Mutating a minibinder against a bacterial UBC domain protein

A lone phenylalanine follows a run of four lysines near the C terminus of our target, a bacterial UBC core domain-containing protein. This greasy ring in a highly charged tail lies at one part of the site, which also takes in the N-terminal helix and nearby loops.

Target sequence: MANPEQIRNLRLQNAYKEMVNLQAQGNIISWRILQGRVPLVEVYELTVRVRSIISTAPRYRDQHVIKITMPGDYPTSPPIVQMISSPQPFHPNWYENGTWCFGRWDMAESLGSYVCRMIQTLQFDEDITNADDPANREAGAWYKRYENSGLFPCDHQTLPDPTKEKKKKFDIRR

The starting minibinder, 69 residues long: MTEKDFEKLAKYLRKEAKTKKEKKTVEFLVDAYYEAKEEGYEKVIVSLMFQLVDALEDGDFELYFGFLQ

Structure prediction before any mutation:
Amino acid sequence: MANPEQIRNLRLQNAYKEMVNLQAQGNIISWRILQGRVPLVEVYELTVRVRSIISTAPRYRDQHVIKITMPGDYPTSPPIVQMISSPQPFHPNWYENGTWCFGRWDMAESLGSYVCRMIQTLQFDEDITNADDPANREAGAWYKRYENSGLFPCDHQTLPDPTKEKKKKFDIRR
Amino acid sequence: MTEKDFEKLAKYLRKEAKTKKEKKTVEFLVDAYYEAKEEGYEKVIVSLMFQLVDALEDGDFELYFGFLQ
């Protein structure tokens, strides 16, 4: 009964709803479709407008272009994040080749949630930045050296909520 | 998710689904939940069921669920 392709398509449709919600809530996130048809988008190109650190001085970058690819076995495999703008973040959780160290993948995690925690990472949000097992060892060492300096987070913008368009009527816990 | 919690969610969806297509989608997801539970993927289906709650409440079911089936 459970057809993986049907489940994937439902997840893609609901991911698209969340991406629309994120773009509608100010200027932090905008995107265009690189591949697929609404509402079954396979590849997004995101423009993300948060300050991040690109070198030790520190030097900053305020706009990032990121490709997100929905894999063929989504949601078994996570969306693939590749920053295509340059220079890359100088960040404990960002590989030098432009990929994001997303930590653990939960197949139930929505695309909107995944995108928001990726952007929290870019902001050097102290709740999510992890220098203990860094994707970039030099950046990890630098972060640890300066973690009490007041440099972090390097951006204080509040991120949009992928589910916020309206108040939910149903709450299983009530 | 407990079986009691699942039954509350399914009951709410059955109540809120109005068109034949909406009702069919609810029952498709309920059936998919039990199949996924045997294979360990039920939380993917639960996530979709909560997204269906949103679509029914927002009035945009056709945009987000109508393409499938």

All structures and binding outcomes here came from computation, and none from measurement. Every mutation was made in the binder, and each mutant was compared with the working design, meaning the best one up to that point.

1. The first mutant combined K8A, E35R and K43E, in the binder's first, second and third helices. The starting design had no reliable placement on the target, so the old residues had no known partners. Predicted affinity fell. The mutant found no definite position either, leaving no contacts to explain the result.

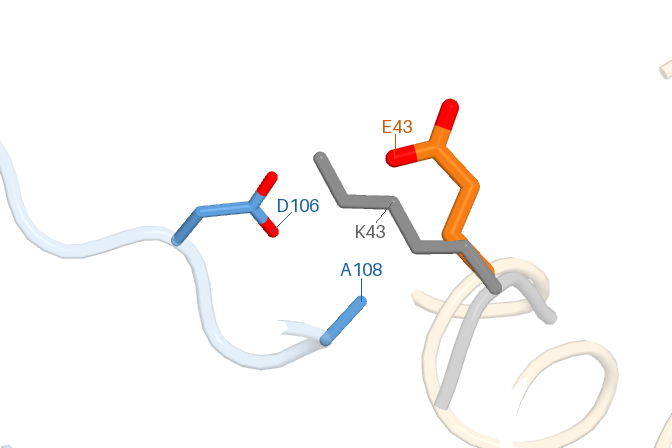
K43E with target Asp106 and Ala108, colored as in all close-ups: old side chain gray, new one orange, target residues blue. Throughout, dashed lines are the polar contacts of just the one model drawn; some don't hold up in repeat predictions, and the text doesn't count them.

2. L63E put a carboxylate in place of a fourth-helix leucine, again with no known partner. Predicted affinity rose, and this became the working design. The binder now settled on the target, with Glu63 just grazing target Gln13. So faint a contact explains little, though an acid may suit a helix face that also carries target Lys17.

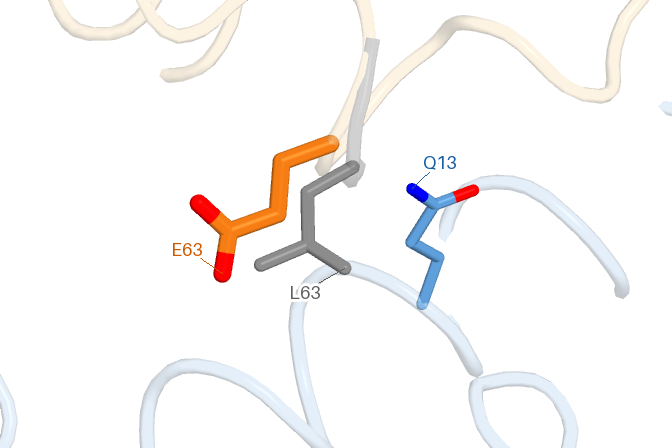
L63E beside target Gln13.

3. E39L replaced a second-helix glutamate that hydrogen-bonded to the backbone of target Met1. The mutation was computed to be unfavorable. Leu39 made no lasting contact, although binder Leu48 began to pack against target Ile7. A leucine side chain cannot hydrogen-bond, so the binder probably lost a tether to the target's N terminus.

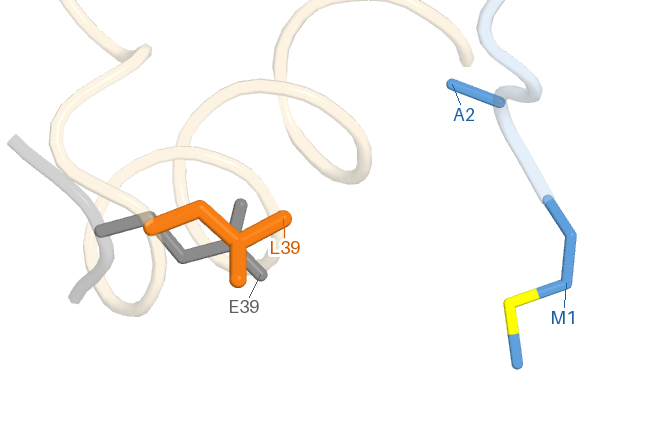
E39L near target Met1 and Ala2.

4. E63T exchanged the glutamate that brushed target Gln13 for a short, neutral threonine. Predicted affinity fell sharply, and the binder no longer had a dependable position. The lost contact seems too slight to account for this. Glutamate's charge or reach may have mattered, and beta-branched threonine is also less comfortable in a helix.

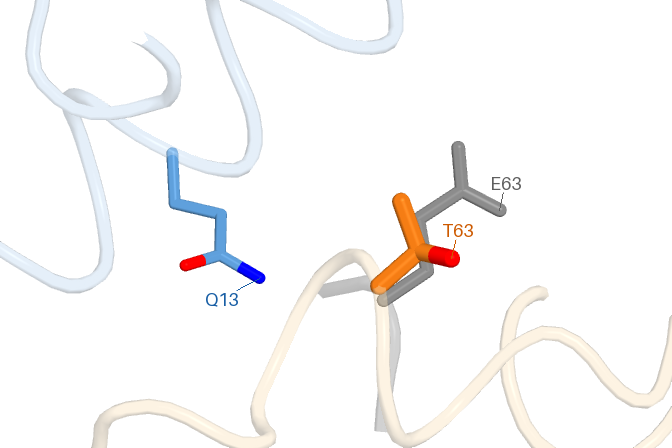
E63T next to target Gln13.

5. D58K, F65D and L68K came together. Binder Asp58, in the third helix, lightly touched target Lys166, while Phe65 in the fourth helix and Leu68 in the loop beyond both rested on target Leu10. The combination was computed to be strongly unfavorable, with no clear docking. Putting charges around a leucine and a lysine near another lysine could both be costly, but their effects were not separated.

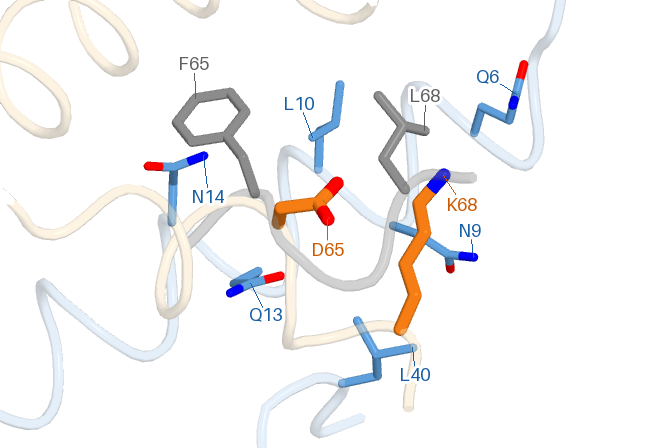
L68K and F65D, overlaid on the earlier design's pose, with target Gln6, Leu10 and Gln13.

6. K43Y changed a third-helix lysine that formed a salt bridge with target Asp106 and lay against target Ala108. Predicted affinity fell, and the mutant's placement became uncertain. Tyrosine can cover a small hydrophobic surface but has no positive charge to offer an aspartate, which suggests that the ion pair mattered.

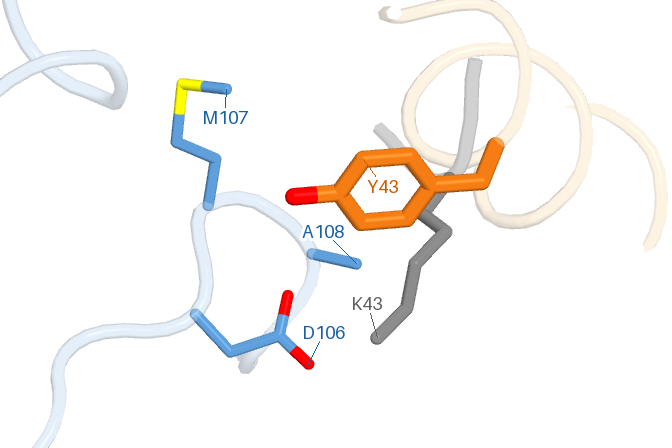
K43Y facing target Asp106, Met107 and Ala108.

7. Y41V shrank a third-helix tyrosine that nestled against target Met1 and Met107 and hydrogen-bonded to the backbone of target Ala2. A large fall in predicted affinity followed, along with the loss of a defined binding position. Methionines pack well on aromatic rings, and valine probably lacked both the reach for them and a group to make the hydrogen bond.

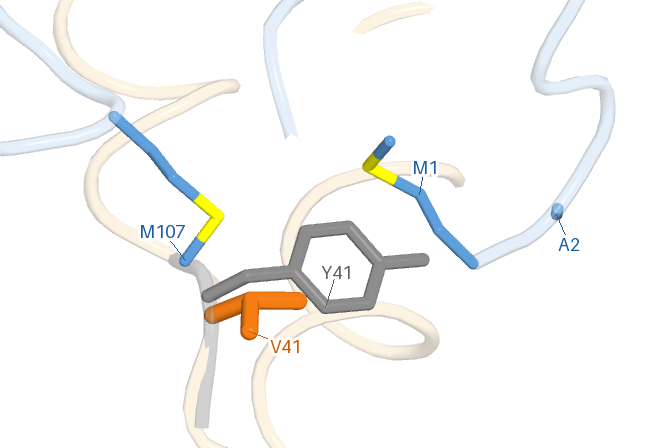
Y41V among target Met1, Ala2 and Met107.

8. E63W placed a bulky indole where binder Glu63 skimmed target Gln13. This was computed to be highly unfavorable, and no trustworthy complex emerged. Leucine, threonine and tryptophan had now all fared worse than glutamate. They differ in size and shape but are all uncharged, pointing to negative charge as the useful property here.

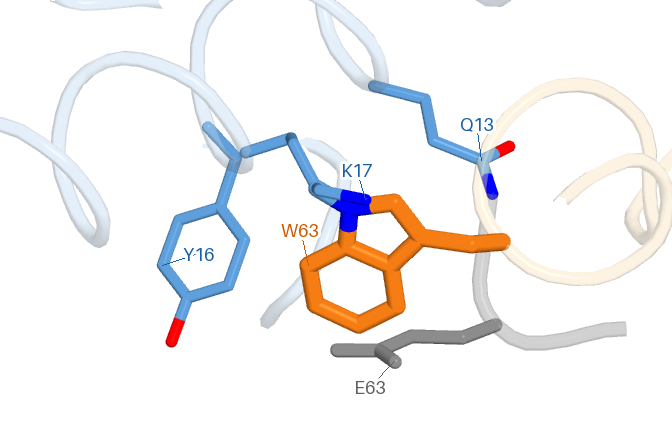
E63W with target Gln13, Tyr16 and Lys17.

9. This mutant carried D5E, K43E and F67D. Binder Asp5, in the first helix, lay against target Ile172, Lys43 paired with target Asp106, and Phe67, in the closing loop, leaned on target Gln13. Predicted affinity fell, and the binder could not be placed with any certainty. Glu43 may have repelled the aspartate, and Asp67 gave up a broad packing surface, but no single mutation could be blamed.

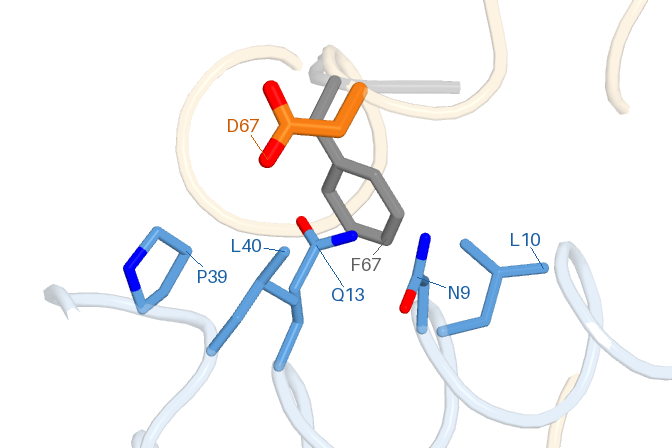
F67D with target Leu10, Gln13, Pro39 and Leu40.

10. F28E swapped a second-helix phenylalanine, which covered target Gln6 and Leu10, for an acid. The swap was computed to be unfavorable and left the docking unresolved. Burying a carboxylate against a leucine means shedding water with little in return, so this patch likely preferred the nonpolar ring.

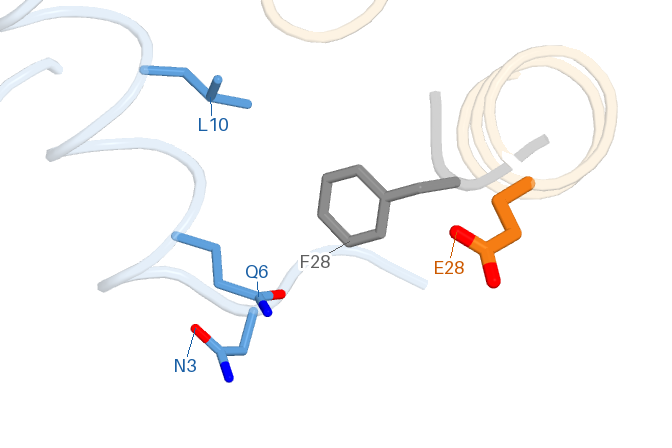
F28E opposite target Asn3, Gln6 and Leu10.

11. Q51N removed one methylene from a third-helix glutamine that touched and hydrogen-bonded to target Asn14. Predicted affinity rose substantially, and the mutant became the working design. Asn51 kept both interactions. Elsewhere, binder Leu48 packed on target Ile7, and the backbones of binder Glu62 and Tyr64 hydrogen-bonded to target Gln13 and Asn14, respectively. The shorter amide perhaps let the binder sit more snugly along the target's helix.

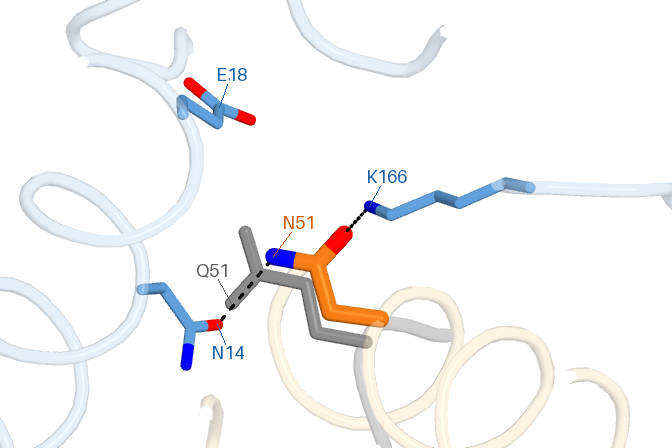
Q51N with target Asn14, Glu18 and Lys166.

12. T25I, V44A and Y64R were tested together. Binder Thr25, in the second helix, had no regular partner, and Val44, in the third, sat against target Pro75 and Met107. Tyr64 had its backbone bond to target Asn14 and packed on that residue, Lys17 and Lys166. Predicted affinity fell, and the binder shifted. Ile25 stayed out of contact, while Ala44 kept target Pro75, lost Met107 and made a backbone bond to Arg11. Arg64 lay on target Lys17, its backbone now bonding to Gln13, and binder Phe28 slid from target Gln6 and Ile7 to Ala2. Thinner packing at position 44 was a plausible cause, though never tested alone.

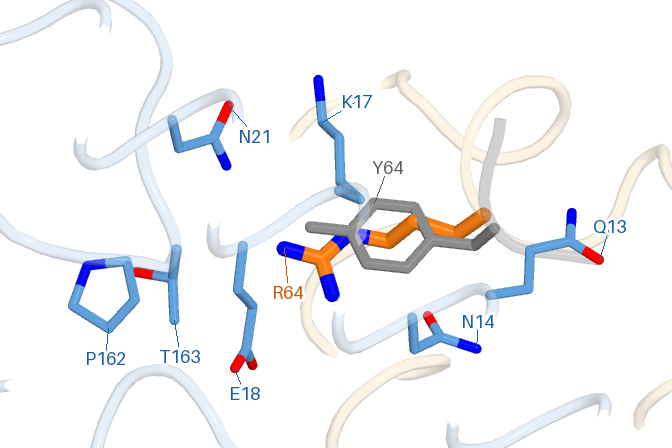
Y64R with target Gln13, Asn14, Lys17 and Glu18.

13. Y41N altered the tyrosine that, in this working design, packed on target Met1 and hydrogen-bonded to the backbone of Met1 and Ala2. Predicted affinity fell steeply, and the complex lost its defined arrangement. Neither a small polar residue nor a small nonpolar one had stood in for tyrosine, suggesting a need for its long aromatic frame, possibly together with the hydroxyl.

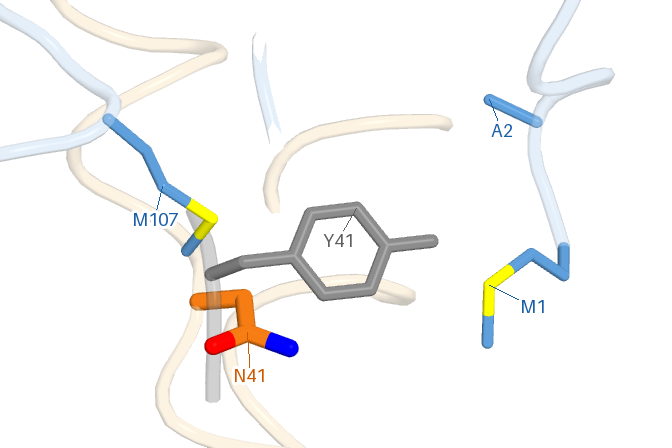
Y41N near target Met1, Ala2 and Met107.

14. D54P introduced proline into the third helix, where the aspartate lay against target Lys166. The model computed this to be unfavorable. Pro54 had no persistent contact, and binder Glu35 lost a hydrogen bond to target Asn3. Proline removed a charge that complemented the lysine-rich tail and, lacking a backbone NH, may also have distorted the helix.

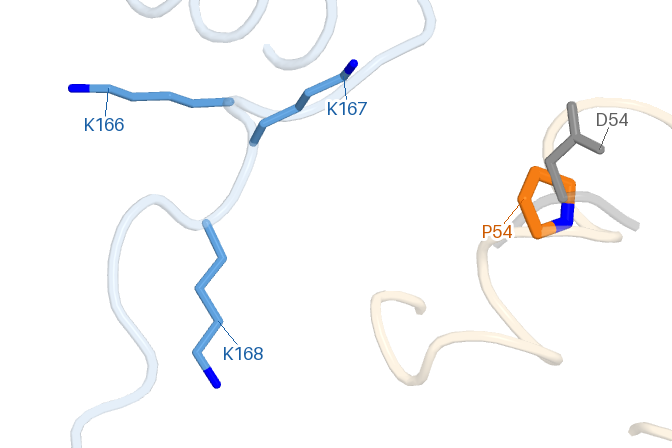
D54P alongside target Lys166, Lys167 and Lys168.

15. E62F replaced a fourth-helix glutamate that reached target Gln13 only through its backbone. Predicted affinity fell. Phe62 kept that bond, and binder Val44 gained contact with target Arg11, but binder Glu35 and Tyr41 lost hydrogen bonds to target Asn3 and Ala2, respectively. The ring found nothing to pack on, and the local contacts did not explain those distant losses.

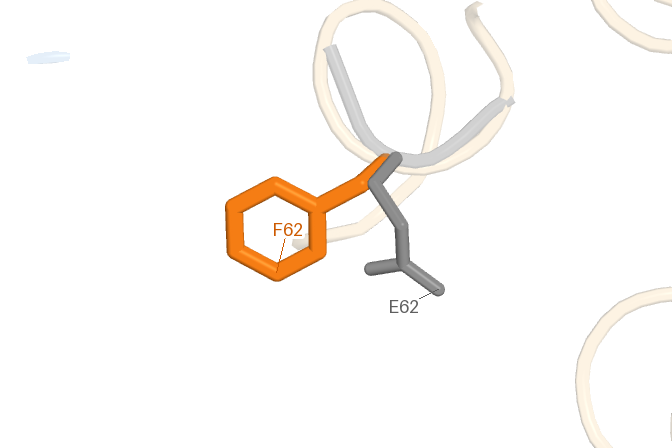
E62F, with no target residue near enough to draw.

16. F65I substituted a branched aliphatic side chain for the ring resting on target Leu10. The result was computed to be very unfavorable, with no settled position for the binder. Isoleucine is hydrophobic too, so greasiness alone was apparently not enough, and phenylalanine's size or flat shape may have mattered.

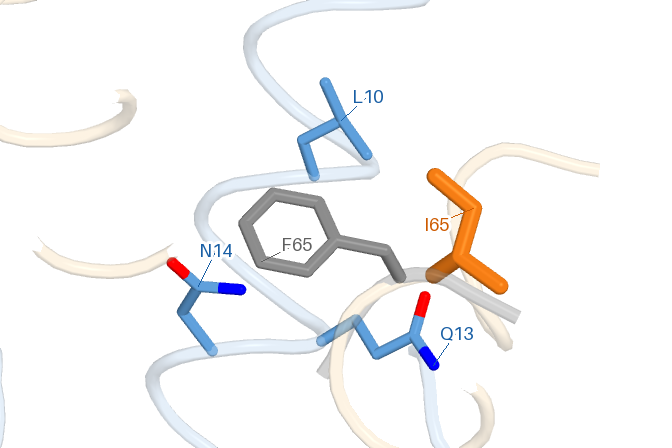
F65I, superimposed on the earlier design's pose, with target Leu10, Gln13 and Asn14.

17. D31E, Y64R and F67V were combined. Binder Asp31, in the second helix, had no stable contact, and Tyr64 packed on target Asn14, Lys17 and Lys166, with a backbone bond to Asn14. Phe67 touched target Pro39 and Leu40, its backbone bonding to Gln13. Predicted affinity rose markedly, and all these mutations were kept. Glu31 remained free, and Arg64 held the backbone bond while lying against target Lys17 despite their like charges. Val67 kept the old contacts and added packing on target Asn9, Leu10 and Gln13. Binder Phe50 reached target Ile172, Asp60 formed a salt bridge with target Lys17, and the Phe65 backbone bonded to target Gln13. Binder Phe28 left target Leu10, however, and Asn51 lost its hydrogen bond. The smaller valine may have let the loop tuck closer, but no mutation was isolated, and Y64R had also appeared in an unfavorable mutant.

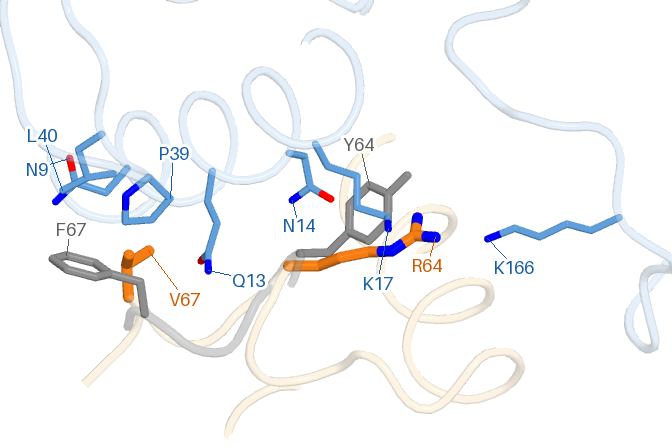
Y64R and F67V with target Gln13, Asn14, Lys17, Pro39 and Leu40.

That mutant was the best design overall, carrying D31E, Q51N, L63E, Y64R and F67V. Its predicted affinity was far above the start's, and its modelled interface was well defined.

Final sequence: MTEKDFEKLAKYLRKEAKTKKEKKTVEFLVEAYYEAKEEGYEKVIVSLMFNLVDALEDGDFEERFGVLQ

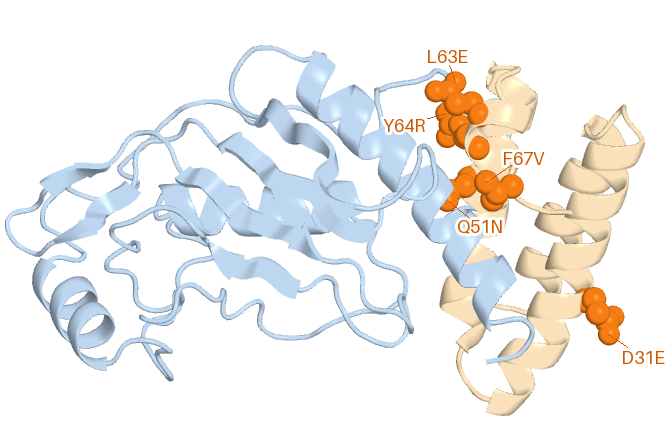
The final complex, with the target pale blue, the binder pale orange and side chains that differ from the start as orange spheres.

The predictions favor a binder that covers the target's N-terminal helix with well-fitted nonpolar side chains: Phe28 and Leu48 at target Ile7, and Leu48, Phe65, Val67 and Leu68 around target Leu10. Beside this core, they favor a short amide at binder position 51 against target Asn14, with the fourth helix and closing loop offering their backbone to target Gln13. Acids suit positions 60 and 63, which both ended up in salt bridges with target Lys17.

At the edges, the models favor binder Tyr41 against target Met1 and Met107, a hydrogen-bonding Glu39 at the N terminus, and a positive Lys43 opposite target Asp106. The target's tail was met by acids, binder Glu57 and Asp58, near its lysines, and by binder Leu9, Tyr12 and Phe50 around Phe170, although most of these positions went untested.

The predictions argue against charges on the hydrophobic patch, smaller residues at 41 or 65, neutral replacements at 43 or 63, proline in the third helix, and hydrophobic side chains at 39 or 62, where they found nothing to pack against.